User: The target is a transcriptional activator from Bacillota.

Target sequence: MNENWTVKQVSRLTGLTVRTLHHYDQIGLLKPAFVAENGYRYYNQENLARLQEILLFRELDFPLKDIQQLLDVTEVNRQQVLRDHITLLELKRERLDRIINHARLLTEKGGEVMDFHAFDSSQLEAYKAEAKERWGTDLGLFRV

Starting antibody Fv, numbered sequentially along each chain: VH: EVQLEQSGAELMKPGASVKISCKATGYTSDDPSAEWIKQRPGHSLEWIGEIDIDDGITYYNEKVKGKVTFTADASSNTAYMQLSSLTSEDSAVYYCARGNHGLAYWGQGTTLTVSS VL: DIELTQSPATLSVTPGDSVSLSCRASQSVLYVFHWYQQKSHESPRLLIKYASTLASGIPSRFSGSGSGTDFTLSINSVETEDFGVYFCQQAYSITPTFGGGTKLDIK

Here is the predicted structure of the unmutated complex.
Amino acid sequence: MNENWTVKQVSRLTGLTVRTLHHYDQIGLLKPAFVAENGYRYYNQENLARLQEILLFRELDFPLKDIQQLLDVTEVNRQQVLRDHITLLELKRERLDRIINHARLLTEKGGEVMDFHAFDSSQLEAYKAEAKERWGTDLGLFRV
Amino acid sequence: EVQLEQSGAELMKPGASVKISCKATGYTSDDPSAEWIKQRPGHSLEWIGEIDIDDGITYYNEKVKGKVTFTADASSNTAYMQLSSLTSEDSAVYYCARGNHGLAYWGQGTTLTVSS
Amino acid sequence: DIELTQSPATLSVTPGDSVSLSCRASQSVLYVFHWYQQKSHESPRLLIKYASTLASGIPSRFSGSGSGTDFTLSINSVETEDFGVYFCQQAYSITPTFGGGTKLDIK
């Protein structure tokens, strides 16, 4: 049973490009488990688990350097981080639902709808900031 | 518009070598790989292997190791497949294809006929 | 290598019929699985990617389902342009493999 994946297999499994995976290696965000003599990058199960976490943070528009700092510390409460991710995704969904409803109103009324509240991201950004502070306070991750 | 243009049909004798080209135009995808597929008449598709055009790293189907050599020219976005020591079993249509999420782009195919 | 077994080998139908084509993998390929159509004298065309996602430009009468080892391609109300051969592919392993094909013929 092969427990290592080539960069191409990871690309096919995740939908990420080989160039993106090379970039993650170059900046230190996701390093392969080893590089063979011929230059092939090989990833293991721990690498794939880390990649899943990277993708969850990217879905919420976290900067790559913030993701790297968080994931390089083993003492972070991973369960709390995951619960925070779920909450953030739910807030993002609720905002998207408001935008969809607004677009429906525009198709029905055709006129000037003056309610821009649908585009409000303040709740999402506030929770994101609170989550980052919680993670940073526990471990001193982000230099303040 | 993406197009994969392959070199033309080849009629070859046993023991010879042939080189088939595949030039991509309009291809701005993030996936630098070109994949090669063999189809003998009345048979299914057989994956031969692939080459990353940017760094030249190749992956070959073990069944064709020693038969096939891939090369590429990154500046022209062209992949090449060389088949050596041709036999009648090499008579087939050879496709190049590209795509990260399934093979979305296919060349027109190159018919290779090997006869005595 | 991961073997893909397609059934039936040939399926004869009248336009307007609905059909299902089966593909079974010898081991799990998760969702890294695609379907292609090949008409006579043409290159293959991607129909379904990742088991169930319709490829660009493919009519909605095509759909895919399954995961792991058992996959199905469905065509709702076959049209005359749908006749040809259908291939499944796994790209989960380092060596992608194709099924033997199902020929969809006019009855």

Expert: All structures and binding effects discussed here are computed, not measured.

User: What is the predicted impact of VH S29D + VL S93T? S29 hydrogen-bonds to target R19 through its backbone, and S93 grazes target Q9 and R12.

Expert: Predicted binding is essentially unaffected, so the starting design remains the baseline. VH D29 only brushes R19, but VH D30 picks up the backbone bond and adds a salt bridge, probably compensating. VL T93 stays peripheral.

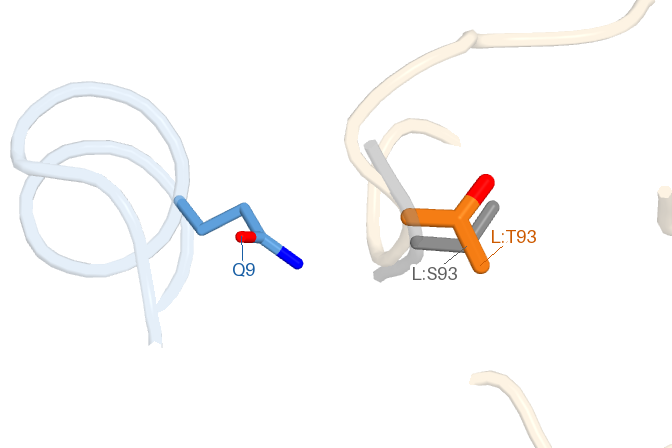
VL S93T beside target Q9, with the old side chain gray, the new one orange and the target blue. Here and below, any dashes link polar atoms that lie close in one sampled model; a bond that most other predictions lack is treated as absent in the text.

User: Is VH D31Y + VH N100H + VL V32Q computed to be favourable? D31 salt-bridges target K8, N100 grazes target S11 and T17, and V32 packs against target R12 and L13.

Expert: Strongly unfavourable, with no reliable pose predicted. Losing a charge pair and making a hydrophobic contact polar could both hurt, but the edits cannot be separated.

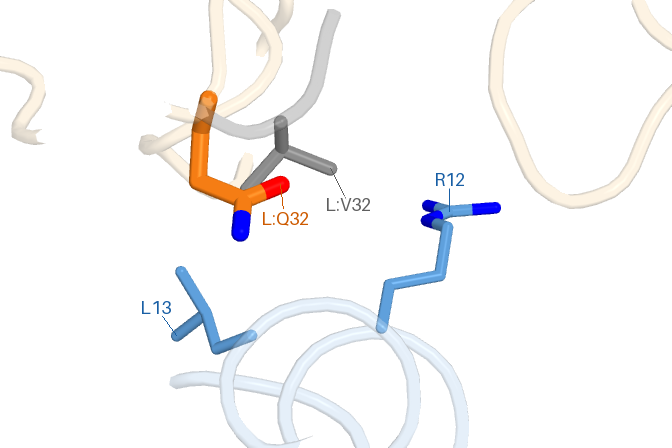
VL V32Q with target R12 and L13.

User: Should we expect improvement from VH D52N + VL Y50D + VL Y92S? Y50 hydrogen-bonds to the target R12 backbone, while D52 brushes target V18, and Y92 target W5 and Q9.

Expert: No, expect a steep decline. The model cannot place this variant confidently. Replacing two tyrosines with small polar residues may remove too much surface.

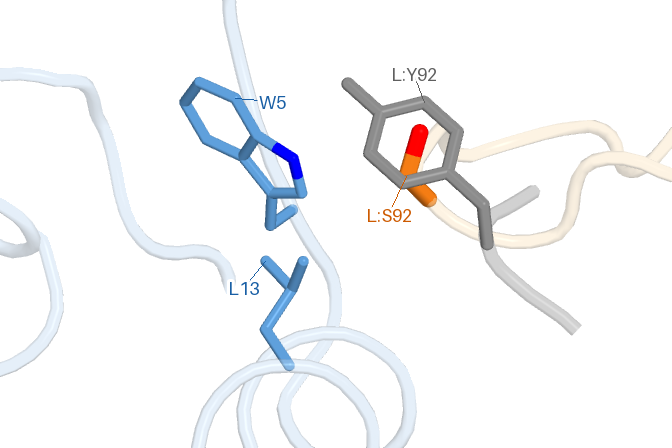
VL Y92S with target W5 and L13.

User: Would VH D55E + VH H101R change predicted binding? D55 only just reaches target H22, and H101 rests on target G15, hydrogen-bonding to its backbone.

Expert: Yes, it is predicted to bind more strongly and becomes the baseline. VH E55 hydrogen-bonds to H22 and salt-bridges target R41, while VH R101 keeps the G15 contacts. Glutamate's extra reach is a plausible reason, though neither edit appears alone.

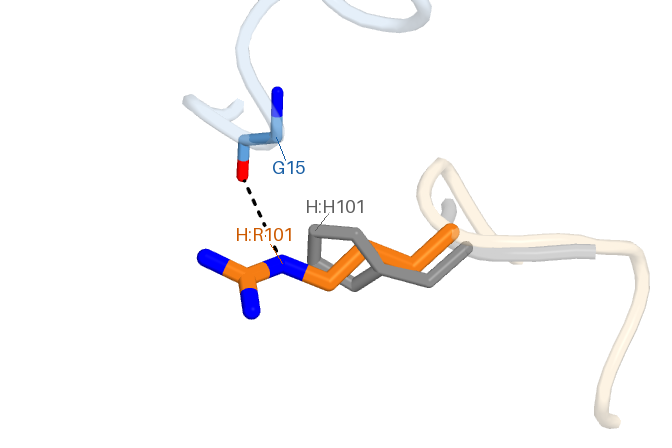
VH H101R with target G15.

User: How should VH E50D + VL Y92F + VL I94W rank? E50 salt-bridges target R12, packs against K8 and hydrogen-bonds to Y40. Y92's backbone bonds to target Q9, and I94 lies against target T6 and Q9.

Expert: Below the baseline in predicted binding. VL F92 adds packing on target W5 and VL W94 keeps the same partners, but VH D50 retains only the R12 bridge. The shorter acid may fall short of K8 and Y40.

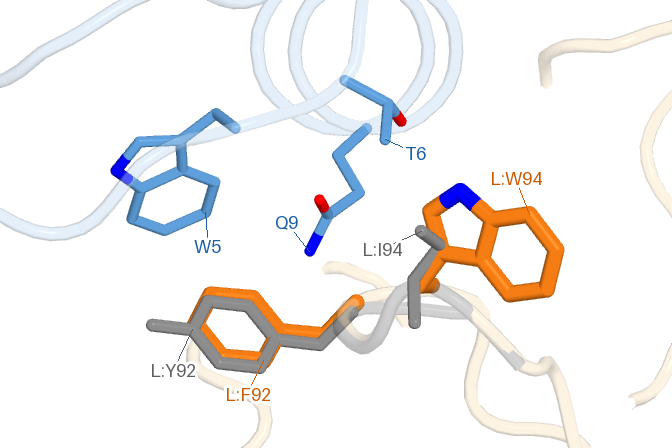
VL I94W + VL Y92F with target W5, T6 and Q9.

User: Does modelled binding survive VL S28D + VL Y92L? S28 has no lasting target contact, and Y92 has its backbone bond to target Q9.

Expert: Yes, and it is predicted to improve, giving a new baseline. VL L92 keeps that bond and packs against target W5, VH N100 gains hydrogen bonds to target S11, and VL D28 makes no stable contact. Leucine may suit W5's hydrophobic ring, but the preceding variant gains similar contacts and declines, so they are not the whole explanation.

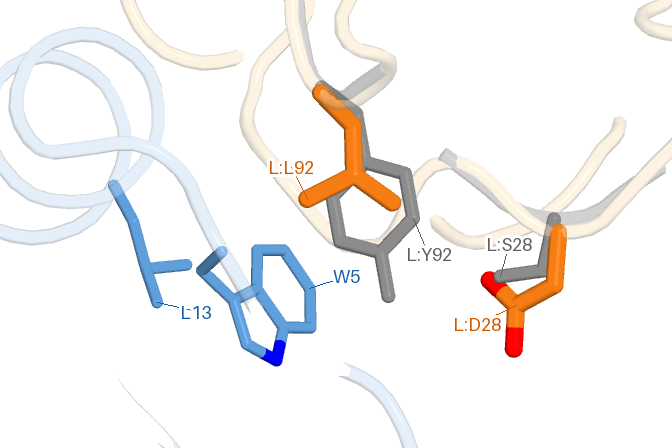
VL Y92L + VL S28D with target W5 and L13.

User: What is the computed effect of VL V32W + VL P96F? Both old residues pack against target R12, and V32 also against L13.

Expert: Predicted binding drops sharply, and no dependable pose emerges. Two large rings probably crowd the space around R12.

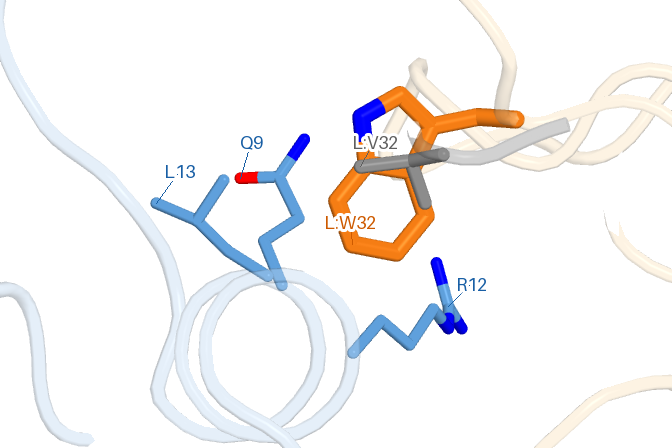
VL V32W with target Q9, R12 and L13.

User: Is VH D31H + VH D54A predicted to be favourable or unfavourable? D31 salt-bridges target K8 and touches T17, and D54 salt-bridges target R19.

Expert: Unfavourable, by the prediction. Neither replacement holds a contact, and VH S29 and P32 also lose R19. VH E50 gains a bridge to K8, apparently too little to replace two acids facing this basic surface.

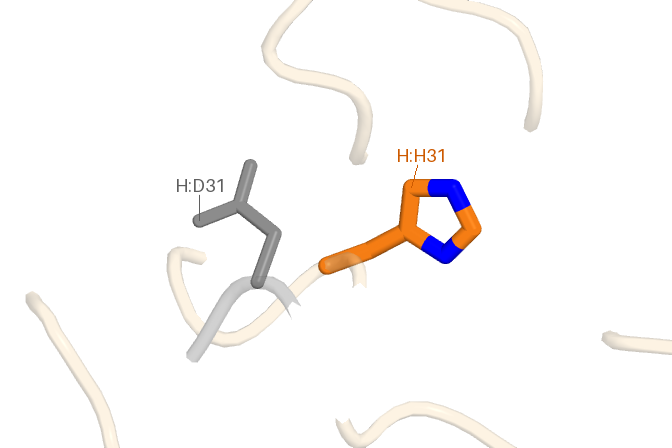
VH D31H, with the old binder overlaid on the new pose and no target residue near enough to draw.

User: Should we expect VH N100Q + VL L30F to improve the binder? N100 hydrogen-bonds to target S11 and the backbones of S11, G15 and L16, while L30 skims target L13.

Expert: No, expect a large decline. VH Q100 keeps the G15 and L16 bonds but loses S11, and VH E50 loses target Y40. VL F30 still only skims L13. Glutamine may be too long for asparagine's hydrogen-bond network.

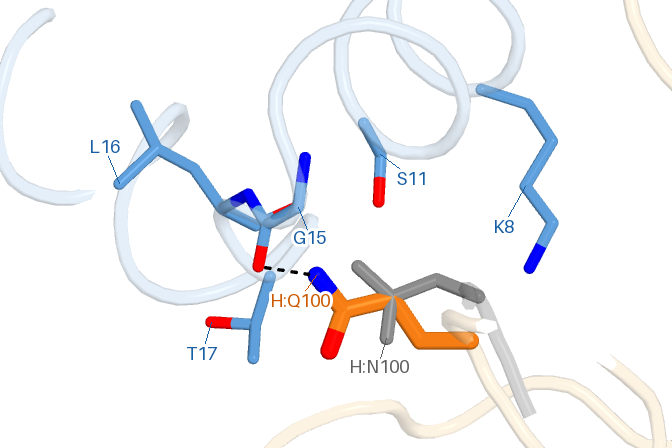
VH N100Q with target K8, S11, G15, L16 and T17.

User: Would VH S33W + VH Y59L + VL Y31S bind differently in the model? S33 sits against target K8, Y59 against target Y40, and Y31 packs on target L13 and bonds to its backbone.

Expert: Yes, far more weakly, as predicted here. VH W33 touches K8 and Y40, and VH L59 keeps Y40, but VL S31 loses L13 and VH D31 loses its K8 bridge. Tryptophan may displace that loop, while serine seems too short to replace tyrosine.

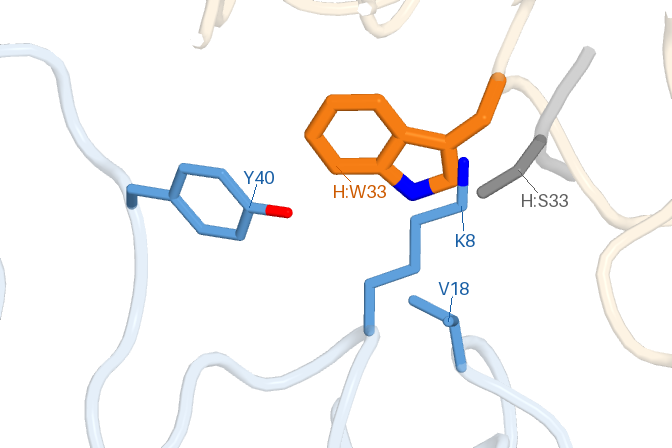
VH S33W with target K8, V18 and Y40.

User: Where should VH E35Q + VH D52T rank? E35 salt-bridges target K8 and R12, and D52 lightly touches target V18 and H22.

Expert: Its predicted binding ranks below the baseline. Both new residues lose contact, and VH P32 comes away from target V18 and R19. Glutamine has glutamate's size without its charge, so the missing bridges are the likeliest cause.

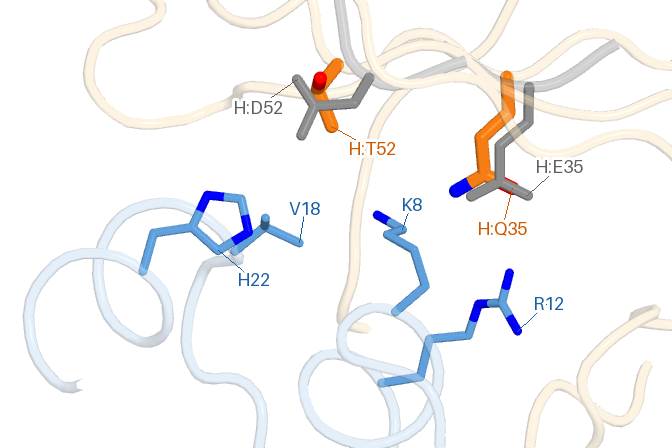
VH E35Q + VH D52T with target K8, R12, V18 and H22.

User: Does predicted binding stay intact with VH D52M + VH R101T? D52 grazes target V18 and H22, and R101 rests on target G15.

Expert: Yes, it is predicted to stay about level, and the baseline stands. VH M52 packs against V18 and Y40, VH T101 still touches G15, and VH E55 loses its H22 packing. Gains and losses may cancel, and arginine seems dispensable at VH 101.

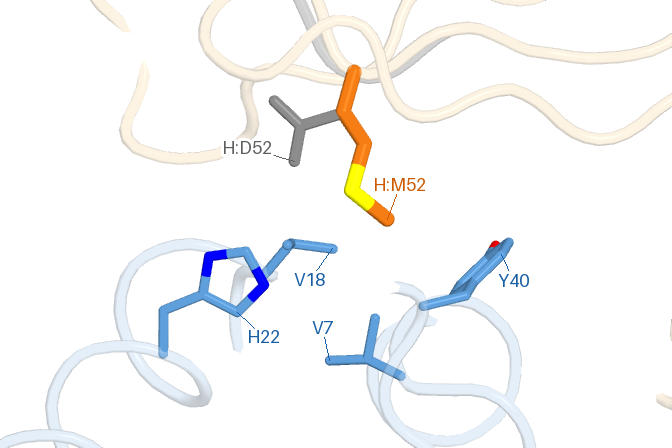
VH D52M with target V7, V18, H22 and Y40.

User: What impact is predicted for VH S33I + VH Y59N + VH N100D? S33 touches target K8, Y59 touches target Y40, and N100 bonds to target S11, G15 and L16.

Expert: Predicted binding decreases. VH I33 adds target V18 and VH N59 keeps Y40, but VH D100 merely rests against target T17. Aspartate cannot donate hydrogen bonds to backbone carbonyls, which may explain the lost network.

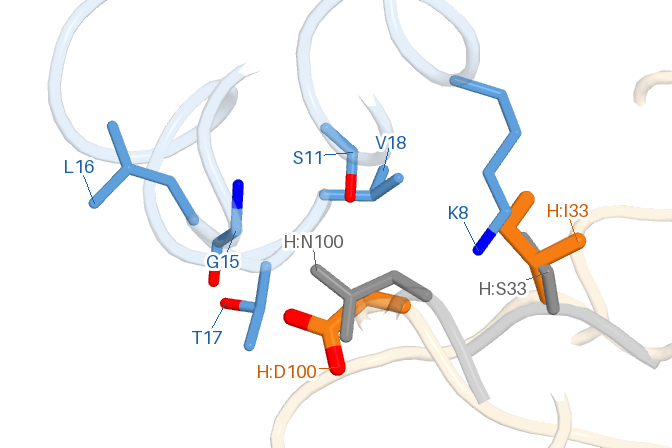
VH N100D + VH S33I with target K8, S11, G15, L16, T17 and V18.

User: Is VH Y59D + VL Y50V + VL I94F expected to be favourable? Y59 packs against target Y40, Y50 bonds to the target R12 backbone, and I94 touches target T6 and Q9.

Expert: The prediction is unfavourable. VH D59 keeps Y40, but VL V50 loses contact and VL F94 loses Q9. VH R101 gains bonds to the target R12 and L13 backbones, while VH N100 loses those to the S11 and L16 backbones. Valine's lack of a hydroxyl may contribute.

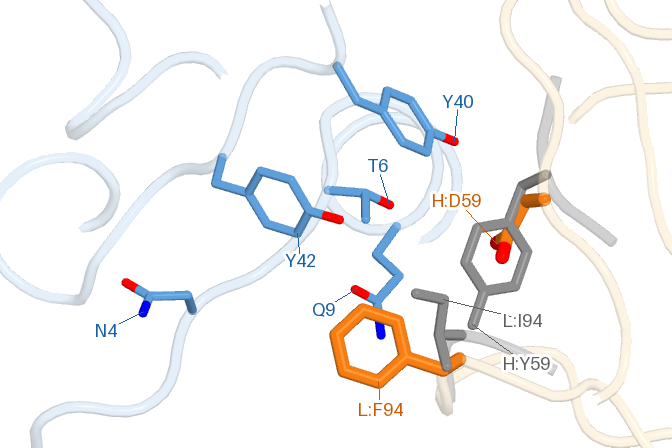
VL I94F + VH Y59D with target N4, T6, Q9, Y40 and Y42.

User: If we introduce VH S29W + VH P32V + VH S33T, should we expect improvement? S29's backbone bonds to target R19, P32 packs against target V18 and R19, and S33 against target K8.

Expert: Yes, improvement is expected, and this becomes the baseline. All three positions keep the same contacts, which leaves the gain unexplained. Valine and threonine might fit more snugly, but no edit can be credited alone.

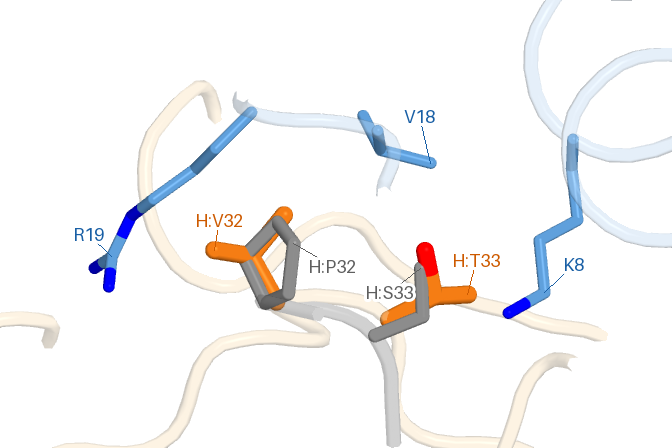
VH P32V + VH S33T with target K8, V18 and R19.

User: Which design is best overall, and what does this target want?

Expert: The last baseline, predicted to bind far better than the start, with a confidently modelled interface. It carries VH S29W + P32V + S33T + D55E + H101R and VL S28D + Y92L.

Final sequence: VH: EVQLEQSGAELMKPGASVKISCKATGYTWDDVTAEWIKQRPGHSLEWIGEIDIDEGITYYNEKVKGKVTFTADASSNTAYMQLSSLTSEDSAVYYCARGNRGLAYWGQGTTLTVSS VL: DIELTQSPATLSVTPGDSVSLSCRASQDVLYVFHWYQQKSHESPRLLIKYASTLASGIPSRFSGSGSGTDFTLSINSVETEDFGVYFCQQALSITPTFGGGTKLDIK

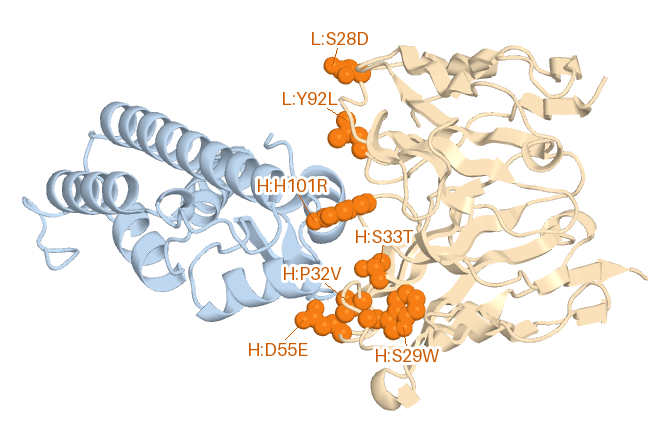
The final complex, with the target pale blue, the binder pale orange and the changed side chains as orange spheres.

The predictions favor acids facing the target's basic residues: VH D31, E35 and E50 around K8 and R12, VH D54 at R19, and VH E55 at R41. They also favor asparagine at VH 100, bonding to target S11, G15 and L16.

Around these, they favor moderately sized side chains: VH V32 on target V18, VH T33 on K8, VL V32 and P96 on R12, VL L92 on W5, and VL I94 on T6 and Q9. Tyrosines at VL 31, VL 50 and VH 59 meet target L13, R12 and Y40 respectively. VH 29 and 101 appear more tolerant.

Since every variant combines edits, the cautions are inferences: avoid neutralising or shortening the bridging acids, replacing VH N100 or those tyrosines, and putting large rings at VH 33 or VL 32, 94 and 96.